Antibody edits at an acidic patch on a carrier domain

Let's begin with a glutamate. It sits in a loop on our target, a carrier domain-containing protein from Bacteroidota, and the heavy-chain loops of an antibody Fv gather around it. Nearby lie more acidic side chains, some exposed backbone and a small nonpolar patch formed by helices.

Here is the target: MERKEIMAELEKIFAEALQEEQVTLTDETTAADVEGWDSVSNMIIISEVEKHFGLKLKLREIIRMKNVGALCDLIVEKTNK

And here is the starting Fv: VH: QVQLVQSGAEVKKPGASVKVSCKASGYTFTSHRIHWVRQAPGQGLEWMGYIYPNNGDTSYHQNFKDRVTMTRDTSISTAYMELSRLRSDDTAVYYCARLRIKFSPDPNPGIWGQGTTVTVSS VL: DIVMSQSPSSLSASVGDRVTITCKSSQSLHYKFNNLDLLAWYQQKPGKSPKLLIYWASTRQSGVPDRFSGSGSGTDFTLTISSLQPEDFATYYCQQYKSPYTFGQGTKLEIK

Backbone model:
Amino acid sequence: MERKEIMAELEKIFAEALQEEQVTLTDETTAADVEGWDSVSNMIIISEVEKHFGLKLKLREIIRMKNVGALCDLIVEKTNK
Amino acid sequence: QVQLVQSGAEVKKPGASVKVSCKASGYTFTSHRIHWVRQAPGQGLEWMGYIYPNNGDTSYHQNFKDRVTMTRDTSISTAYMELSRLRSDDTAVYYCARLRIKFSPDPNPGIWGQGTTVTVSS
Amino acid sequence: DIVMSQSPSSLSASVGDRVTITCKSSQSLHYKFNNLDLLAWYQQKPGKSPKLLIYWASTRQSGVPDRFSGSGSGTDFTLTISSLQPEDFATYYCQQYKSPYTFGQGTKLEIK
Repeated sequence: MERKEIMAELEKIFAEALQEEQVTLTDETTAADVEGWDSVSNMIIISEVEKHFGLKLKLREIIRMKNVGALCDLIVEKTNK
Repeated sequence: QVQLVQSGAEVKKPGASVKVSCKASGYTFTSHRIHWVRQAPGQGLEWMGYIYPNNGDTSYHQNFKDRVTMTRDTSISTAYMELSRLRSDDTAVYYCARLRIKFSPDPNPGIWGQGTTVTVSS
Repeated sequence: DIVMSQSPSSLSASVGDRVTITCKSSQSLHYKFNNLDLLAWYQQKPGKSPKLLIYWASTRQSGVPDRFSGSGSGTDFTLTISSLQPEDFATYYCQQYKSPYTFGQGTKLEIK
């Protein structure tokens, strides 16, 4: 799955989890950039990412994510193996 | 203490514009949308729109989107709502508020400013 | 817009009465991930800004007396005051915060 396609799927996941009509994400997007993205909604988003892409994220990977770009990198890594 | 403090009352003539300010304190201004809600005398609450101070993104209710402009100045933690081409039925109390309810525990959900009375009369 | 319809528009009751106010939305306010409903209840006294009472349909805000309770789900919601007190004179509004935000028209509660 191409990185651009992964980003588009993430935008859908974020929008639904945060109850927004749409969410625009970039590699540099952080929790501070998206209202409603807090520790609880983060775990909802992570759970939906794991379900949608058929992967599992370790707690260490989740804590170390600085931005959406890092999440995309993890998804690419875990879906290409 | 989380507070939203608004500018004082305004009297305007039809056709003019009004700009109401809303100064935030006691929390990180850039992390919460500021909503604007008005209330005409004896009437209910009418949602006008919001601004997200982090990036300046706005969403306006369609009844206002051709007349309202919402801005912010992050250096002074202040949001603004400007309503143009005023008419007598714009007479109302204008509130700024934090309306989003976080998923995480929040000690201060639902904080409103004190309101700004705008009177539009000939 | 999600239309919020409150009933009744006004209500007269005595101290000690049980009071029920209803709110109906034109679309479901259900949030599927946590089984929450994106609905709030506000109290507004004359000359004052609204005060949050209930959020997520049934969660009482800190400092709000136990006599206030919210119930319902989907499109049908109820605010109940189990034993009305003199300070409960106010207009009550439901509000959806799903997108974009809208308020019910209000219910004015008067004491006989």

We number sequentially along each chain, which makes our glutamate Glu35. Antibody residues carry HC for the heavy chain or LC for the light chain, and unlabelled residues belong to the target. Every structure and outcome here is a computer prediction, with nothing measured at the bench. Each mutant is made from, and compared with, the best design so far, which we call the working design.

Mutant 1. HC R33N, in CDR-H1, ranks lower than the starting design. The arginine forms salt bridges with target Glu20 and Glu35, and it also lies against Glu35 and hydrogen-bonds to it through its own backbone. With asparagine, the model cannot place the antibody reliably, so we have no new contacts to read. A short, neutral amide is probably a poor substitute for a long cation between these carboxylates. The working design stays as it is.

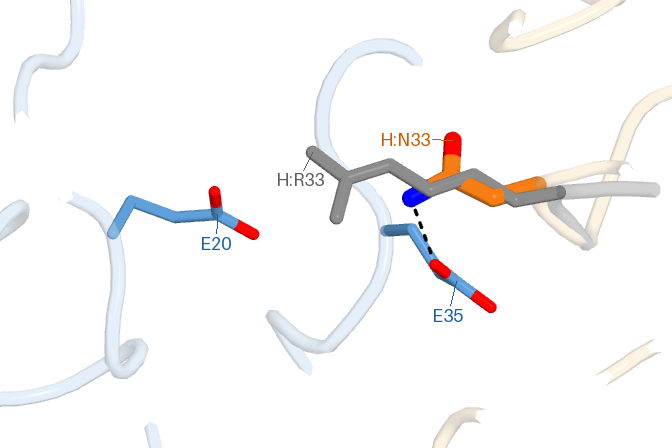
HC R33N beside target Glu20 and Glu35, with the old side chain in gray, the new one in orange and the target's residues in blue. Each close-up shows one of several predicted models, with close polar atoms joined by dashes; only those that persist from model to model count as bonds in the text.

Mutant 2. For HC K102Y, in CDR-H3, the predicted effect is about neutral. The lysine only grazes target Asp38, whereas the tyrosine hydrogen-bonds to Glu35 and rests against Glu35 and Gly36. Meanwhile, HC Tyr52 loses its hydrogen bond to the Glu35 backbone, and the backbone of HC Phe103 loses its bond to Asp38. The gains and losses may simply cancel. We keep the lysine.

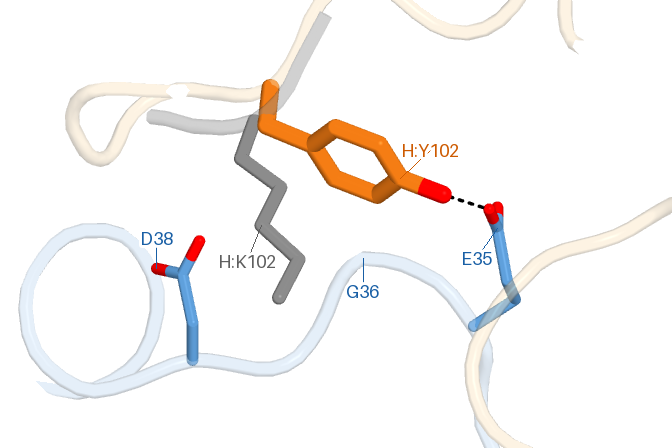
HC K102Y with target Glu35, Gly36 and Asp38.

Mutant 3. Over in CDR-L1, LC Y31L is computed to be unfavorable. The tyrosine hydrogen-bonds to the backbone of target Ala17 and lies against Ala17 and Gln19, where a helix gives way to a loop. The mutant yields no dependable model of the complex. Leucine has neither a flat ring nor a hydroxyl, and either could be what is missed, so the tyrosine stays.

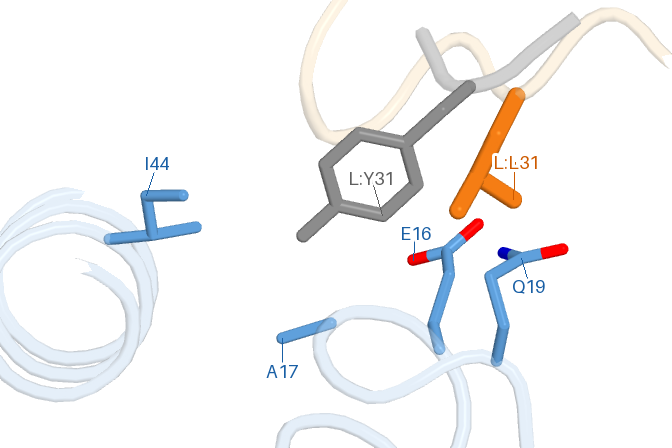
LC Y31L, overlaid on the earlier design's pose, with target Glu16, Ala17, Gln19 and Ile44.

Mutant 4. LC F33S/S99N, pairing edits in CDR-L1 and CDR-L3, ranks far lower. LC Phe33 covers a helical surface made of target Glu16, Ala17, Ile44 and Glu48, while LC Ser99 hardly reaches Glu21. How the mutant would sit is uncertain. Trading a broad nonpolar ring for a small polar group is the likelier cause, but the edits come together and we cannot divide the blame. Neither is kept.

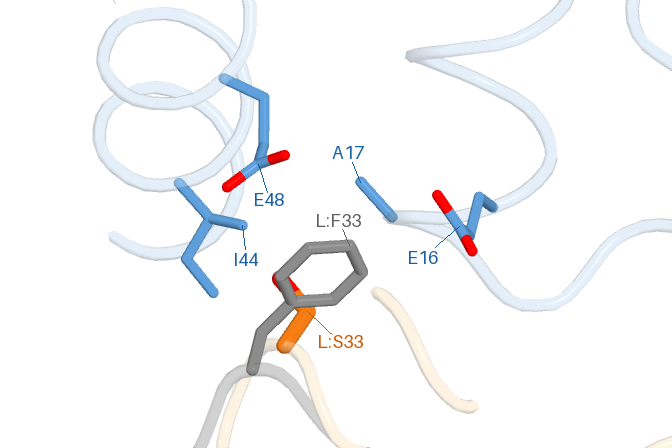
LC F33S, overlaid on the earlier design's pose, with target Glu16, Ala17, Ile44 and Glu48.

Mutant 5. With LC K98L, in CDR-L3, the antibody is far less likely to bind, by the model. This lysine merely brushes target Gln19, and the mutant has no trustworthy placement, so the contacts do not explain a drop this large. Positive charge near an acidic target may matter, or the lysine may support the shape of its loop. We leave it in place.

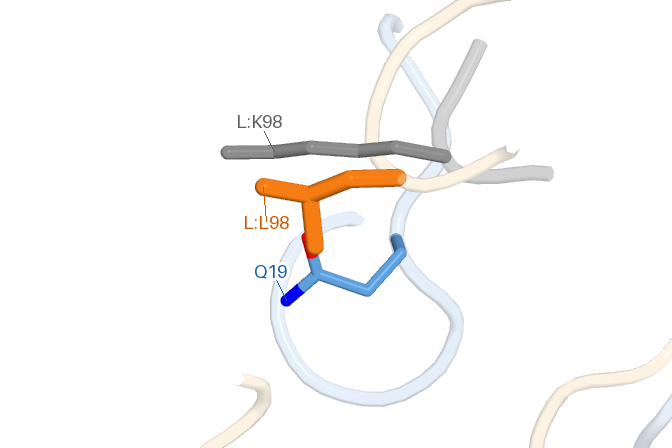
LC K98L next to target Gln19.

Mutant 6. HC Y52W, in CDR-H2, ranks about level with the working design. The tyrosine lies along target Asp33, Val34 and Glu35 and hydrogen-bonds to the backbone of Ala32 and Glu35. Tryptophan preserves that packing without the hydrogen bonds, which suggests that they contribute little here. The edit is not carried forward.

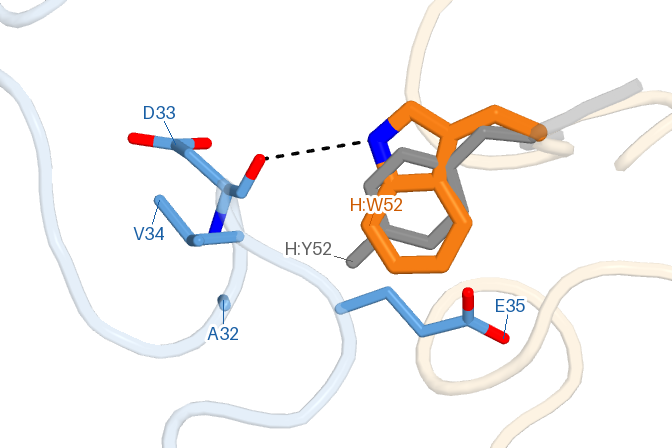
HC Y52W with target Ala32, Asp33, Val34 and Glu35.

Mutant 7. At the same position, HC Y52N is computed to be roughly neutral. Asparagine makes no consistent contact with the target, so the ring's packing goes along with its hydrogen bonds, and HC Arg100 also loses its salt bridge to Glu35. The contacts alone would lead us to expect a penalty. Taken with the tryptophan, this suggests that a residue can look busy at an interface and still be replaceable. We continue with tyrosine.

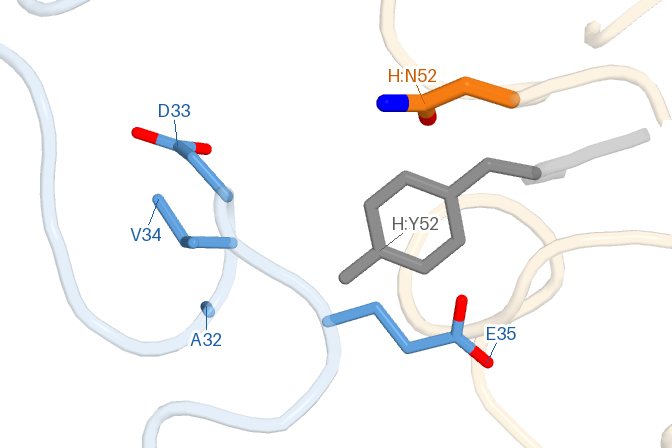
HC Y52N with the target stretch from Ala32 to Glu35.

Mutant 8. Back in CDR-H1, HC R33K ranks higher. Lysine reproduces what arginine does: the salt bridges to target Glu20 and Glu35, the packing against Glu35 and the backbone hydrogen bond to it. Elsewhere, HC Tyr52 lets go of Ala32 and no longer packs against Val34, and HC Arg100 loses its salt bridge to Glu35, so the contacts do not account for the gain. Recalling the asparagine, we can infer that this position favors a positive charge, and perhaps the slimmer cation fits more easily. This mutant becomes the working design.

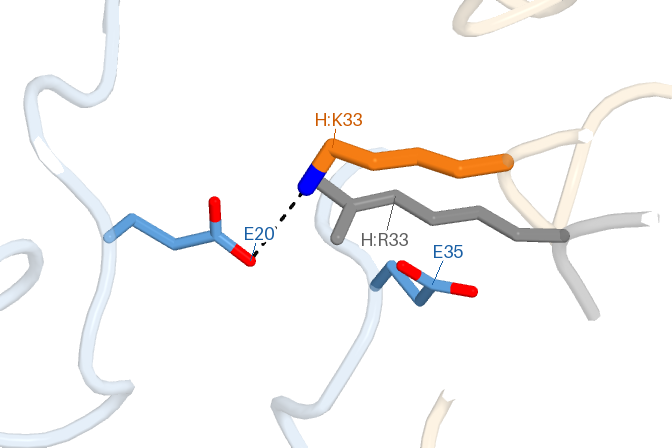
HC R33K with target Glu20 and Glu35.

Mutant 9. The predicted effect of HC F103L, in CDR-H3, is positive. Phenylalanine presses against target Asp38, Val40 and Ser41, with a hydrogen bond from its backbone to Asp38. Leucine retains only the packing against Val40 and Ser41. Next door, HC Ser104 picks up Val40 while giving up its packing and backbone bond with Asp38 and its bond to Ser39, and HC Tyr52 packs against Val34 again. A more compact nonpolar side chain may let the loop settle better at the start of this target helix. We carry the leucine forward.

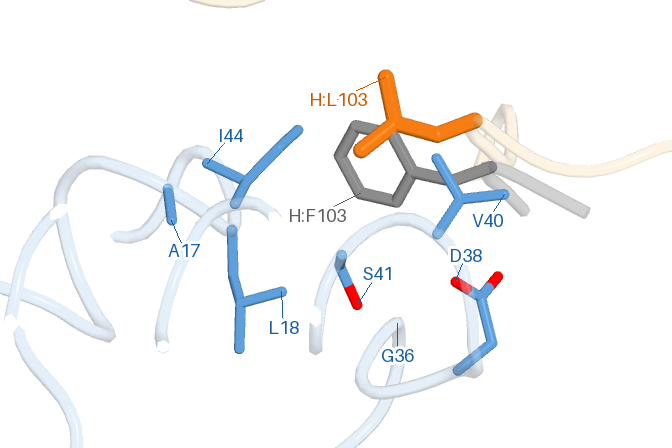
HC F103L among target residues including Asp38, Val40, Ser41 and Ile44.

Mutant 10. HC I101T, also in CDR-H3, is computed to be strongly unfavorable. Isoleucine has only a glancing contact with target Gln19, and with threonine the model finds no convincing arrangement of the complex. Direct contacts offer little explanation. One possibility is that the isoleucine braces the loop from within, a job that a smaller, more polar residue would do less well. The edit is dropped.

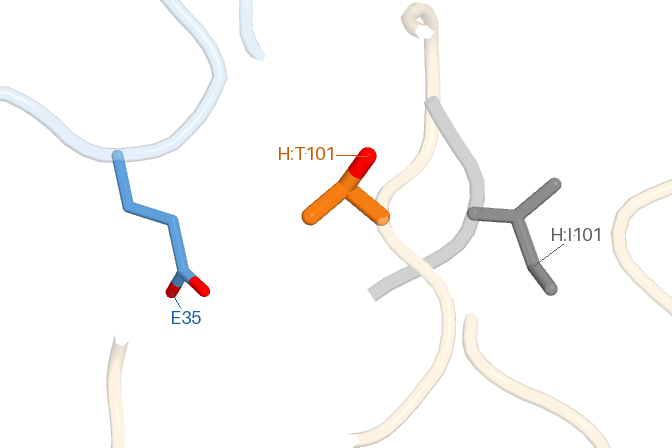
HC I101T shown with target Glu35.

Mutant 11. HC S31K/S104N, spanning CDR-H1 and CDR-H3, is less likely to bind, by the model. The lysine, like the serine it replaces, scarcely meets target Glu35, and HC Asn104 keeps the hydrogen bond to Asp38 and the packing against Val40. The shifts occur elsewhere. HC Tyr52 and HC Asn54 gain bonds to the Ala32 backbone, and HC Arg100 reaches Gly36. However, HC Tyr52 loses its bonds to the backbone of Asp33 and Val34, and HC Asn54 stops packing against Asp33. This reshuffling points to no clear cause, and we keep neither edit.

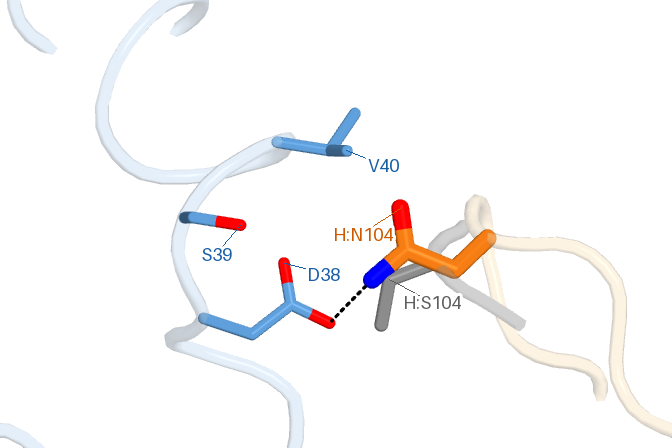
HC S104N with target Asp38, Ser39 and Val40.

Mutant 12. HC R100N/LC P100L, which alters CDR-H3 and CDR-L3 together, ranks lower. The arginine forms a salt bridge with target Glu20, hydrogen-bonds to the Leu18 backbone and leans on Glu35, whereas asparagine holds no lasting contact. LC Leu100 packs against Glu21, which the proline only skims, and HC Leu103 loses touch with Ser41. Losing the arginine plausibly outweighs the new packing, although this pair cannot separate the effects. The working design is unchanged.

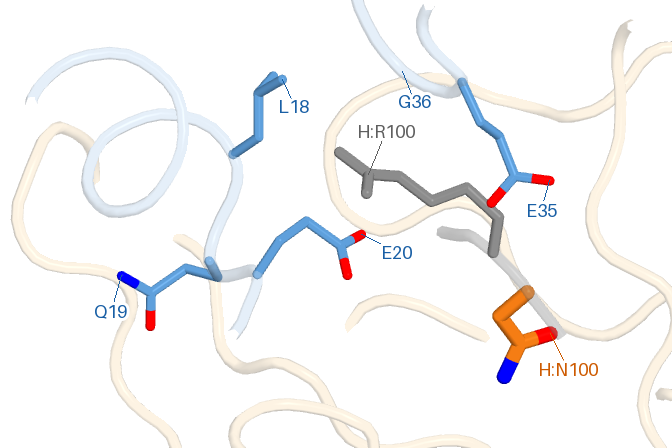
HC R100N with target Leu18, Gln19, Glu20, Glu35 and Gly36.

Mutant 13. For HC R100M on its own, the predicted effect is strongly negative. The model no longer settles on a reliable complex. Methionine offers much of arginine's length, but it cannot pair with the charge of target Glu20 or donate a side-chain hydrogen bond to the Leu18 backbone. Since the mutants with a neutral amide and a nonpolar chain here both fall behind, the charged tip is probably what counts. Arginine remains.

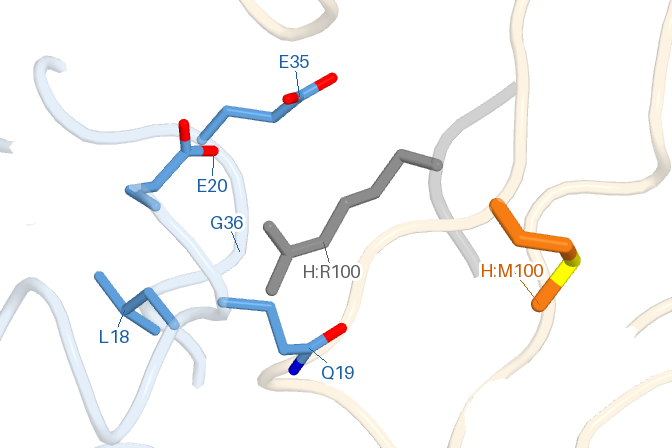
HC R100M, overlaid on the earlier design's pose, with target Leu18, Gln19, Glu20, Glu35 and Gly36.

Mutant 14. HC L103G ranks far below the working design. Leucine sits against target Val40 and Ser41, while glycine leaves just a faint contact with Ser41. HC Lys102 gains packing against Gln19, evidently without making up the difference. Removing the side chain probably uncovers the nonpolar patch and loosens CDR-H3. Of the residues tried here, the medium-sized leucine fares best, and we keep it.

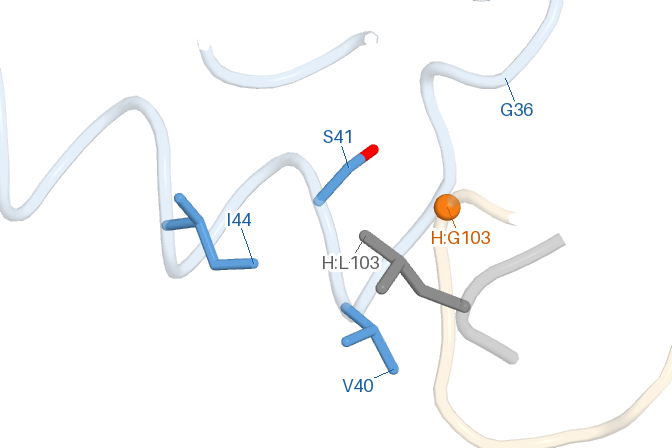
HC L103G with target Gly36, Val40, Ser41 and Ile44.

Mutant 15. In CDR-L1 again, LC Y31S makes the antibody much less likely to bind, by the model. Its placement is too uncertain for us to read contacts. Serine has a hydroxyl, as tyrosine does, but carries it close to the main chain. It presumably can neither reach the backbone of target Ala17 in the same way nor cover Ala17 and Gln19. We set this edit aside.

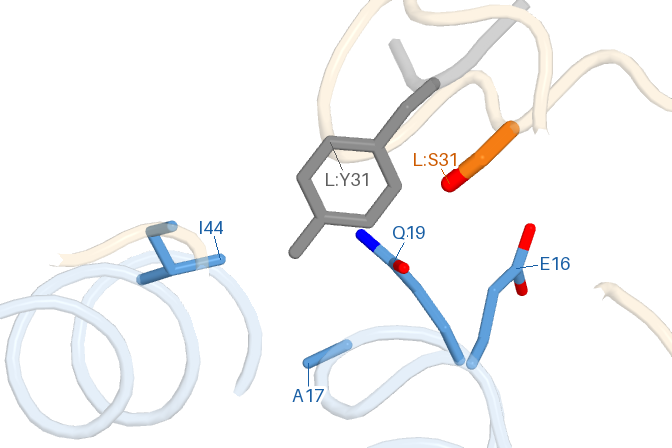
LC Y31S with target Glu16, Ala17, Gln19 and Ile44.

Mutant 16. LC Y31H is computed to be highly unfavorable. Histidine preserves the hydrogen bond to the backbone of target Ala17 and the contact with Gln19, and LC Lys32 even gains packing against Glu16. What disappears is the packing against Ala17, a modest change for so large a fall. Alongside leucine and serine, this suggests that the site prefers a large ring and a hydrogen-bond donor in the same side chain. Tyrosine stays.

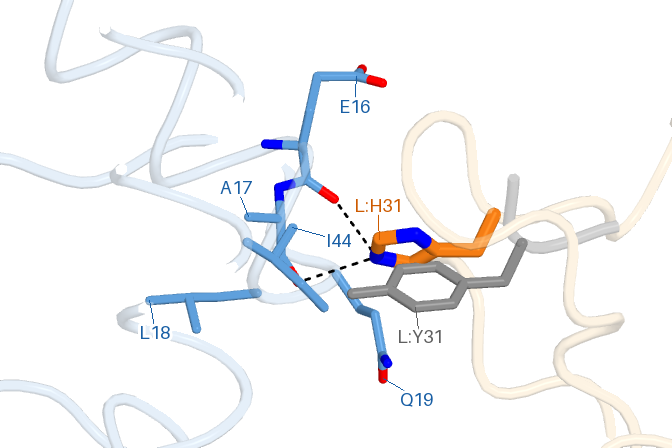
LC Y31H with target Glu16, Ala17, Leu18, Gln19 and Ile44.

Mutant 17. HC S31N/LC L38F, in CDR-H1 and CDR-L1, is more likely to bind, by the model. Where serine only brushes target Glu35, HC Asn31 rests against Ala32. LC Phe38 lies against Gln19 as the leucine does, perhaps offering the amide a flatter face. The backbones of HC Leu103 and HC Ser104 now hydrogen-bond to Asp38, and HC Ser104 packs against it while losing its side-chain bond. HC Tyr52 and HC Asn54 give up packing against Val34 and Asp33, respectively. Neither edit is tested alone, so the credit goes to the pair, and both are kept.

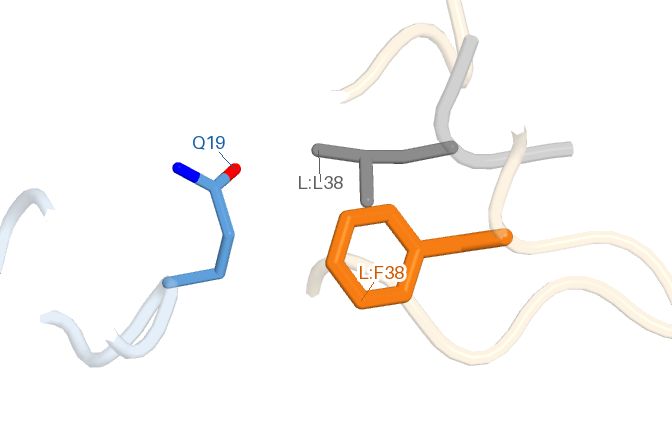
LC L38F next to target Gln19.

That makes mutant 17 our best design overall. It carries HC S31N/R33K/F103L and LC L38F, ranks far higher than the start, and has a confidently predicted interface.

Here is its sequence: VH: QVQLVQSGAEVKKPGASVKVSCKASGYTFTNHKIHWVRQAPGQGLEWMGYIYPNNGDTSYHQNFKDRVTMTRDTSISTAYMELSRLRSDDTAVYYCARLRIKLSPDPNPGIWGQGTTVTVSS VL: DIVMSQSPSSLSASVGDRVTITCKSSQSLHYKFNNLDFLAWYQQKPGKSPKLLIYWASTRQSGVPDRFSGSGSGTDFTLTISSLQPEDFATYYCQQYKSPYTFGQGTKLEIK

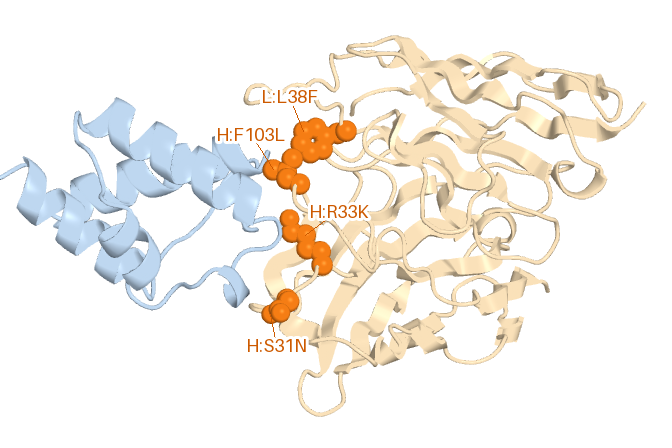
The whole final complex, with the target in pale blue, the antibody in pale orange and the side chains that differ from the start as orange spheres.

So what does this target want from a binder? Around target Glu20 and Glu35, the predictions favor long, positively charged side chains: lysine at HC 33, and arginine at HC 100, which also reaches the Leu18 backbone. Over Val40 and Ser41, they favor a medium-sized nonpolar residue, HC Leu103, with the adjoining loop backbone meeting Asp38. Along Ala17, Gln19 and Ile44, they favor aromatic rings, clearly tyrosine at LC 31 and probably phenylalanine at LC 33. HC Asn31 and LC Phe38 are supported as a pair, while HC 52 and HC 102 tolerate the replacements tried.

The predictions argue against neutralizing the cations that face Glu20 and Glu35, stripping HC 103 down to glycine, or replacing LC Tyr31 with a residue that supplies only part of its chemistry. They also favor leaving HC Ile101 and LC Lys98 alone, since even a side chain that hardly meets the target can be costly to change.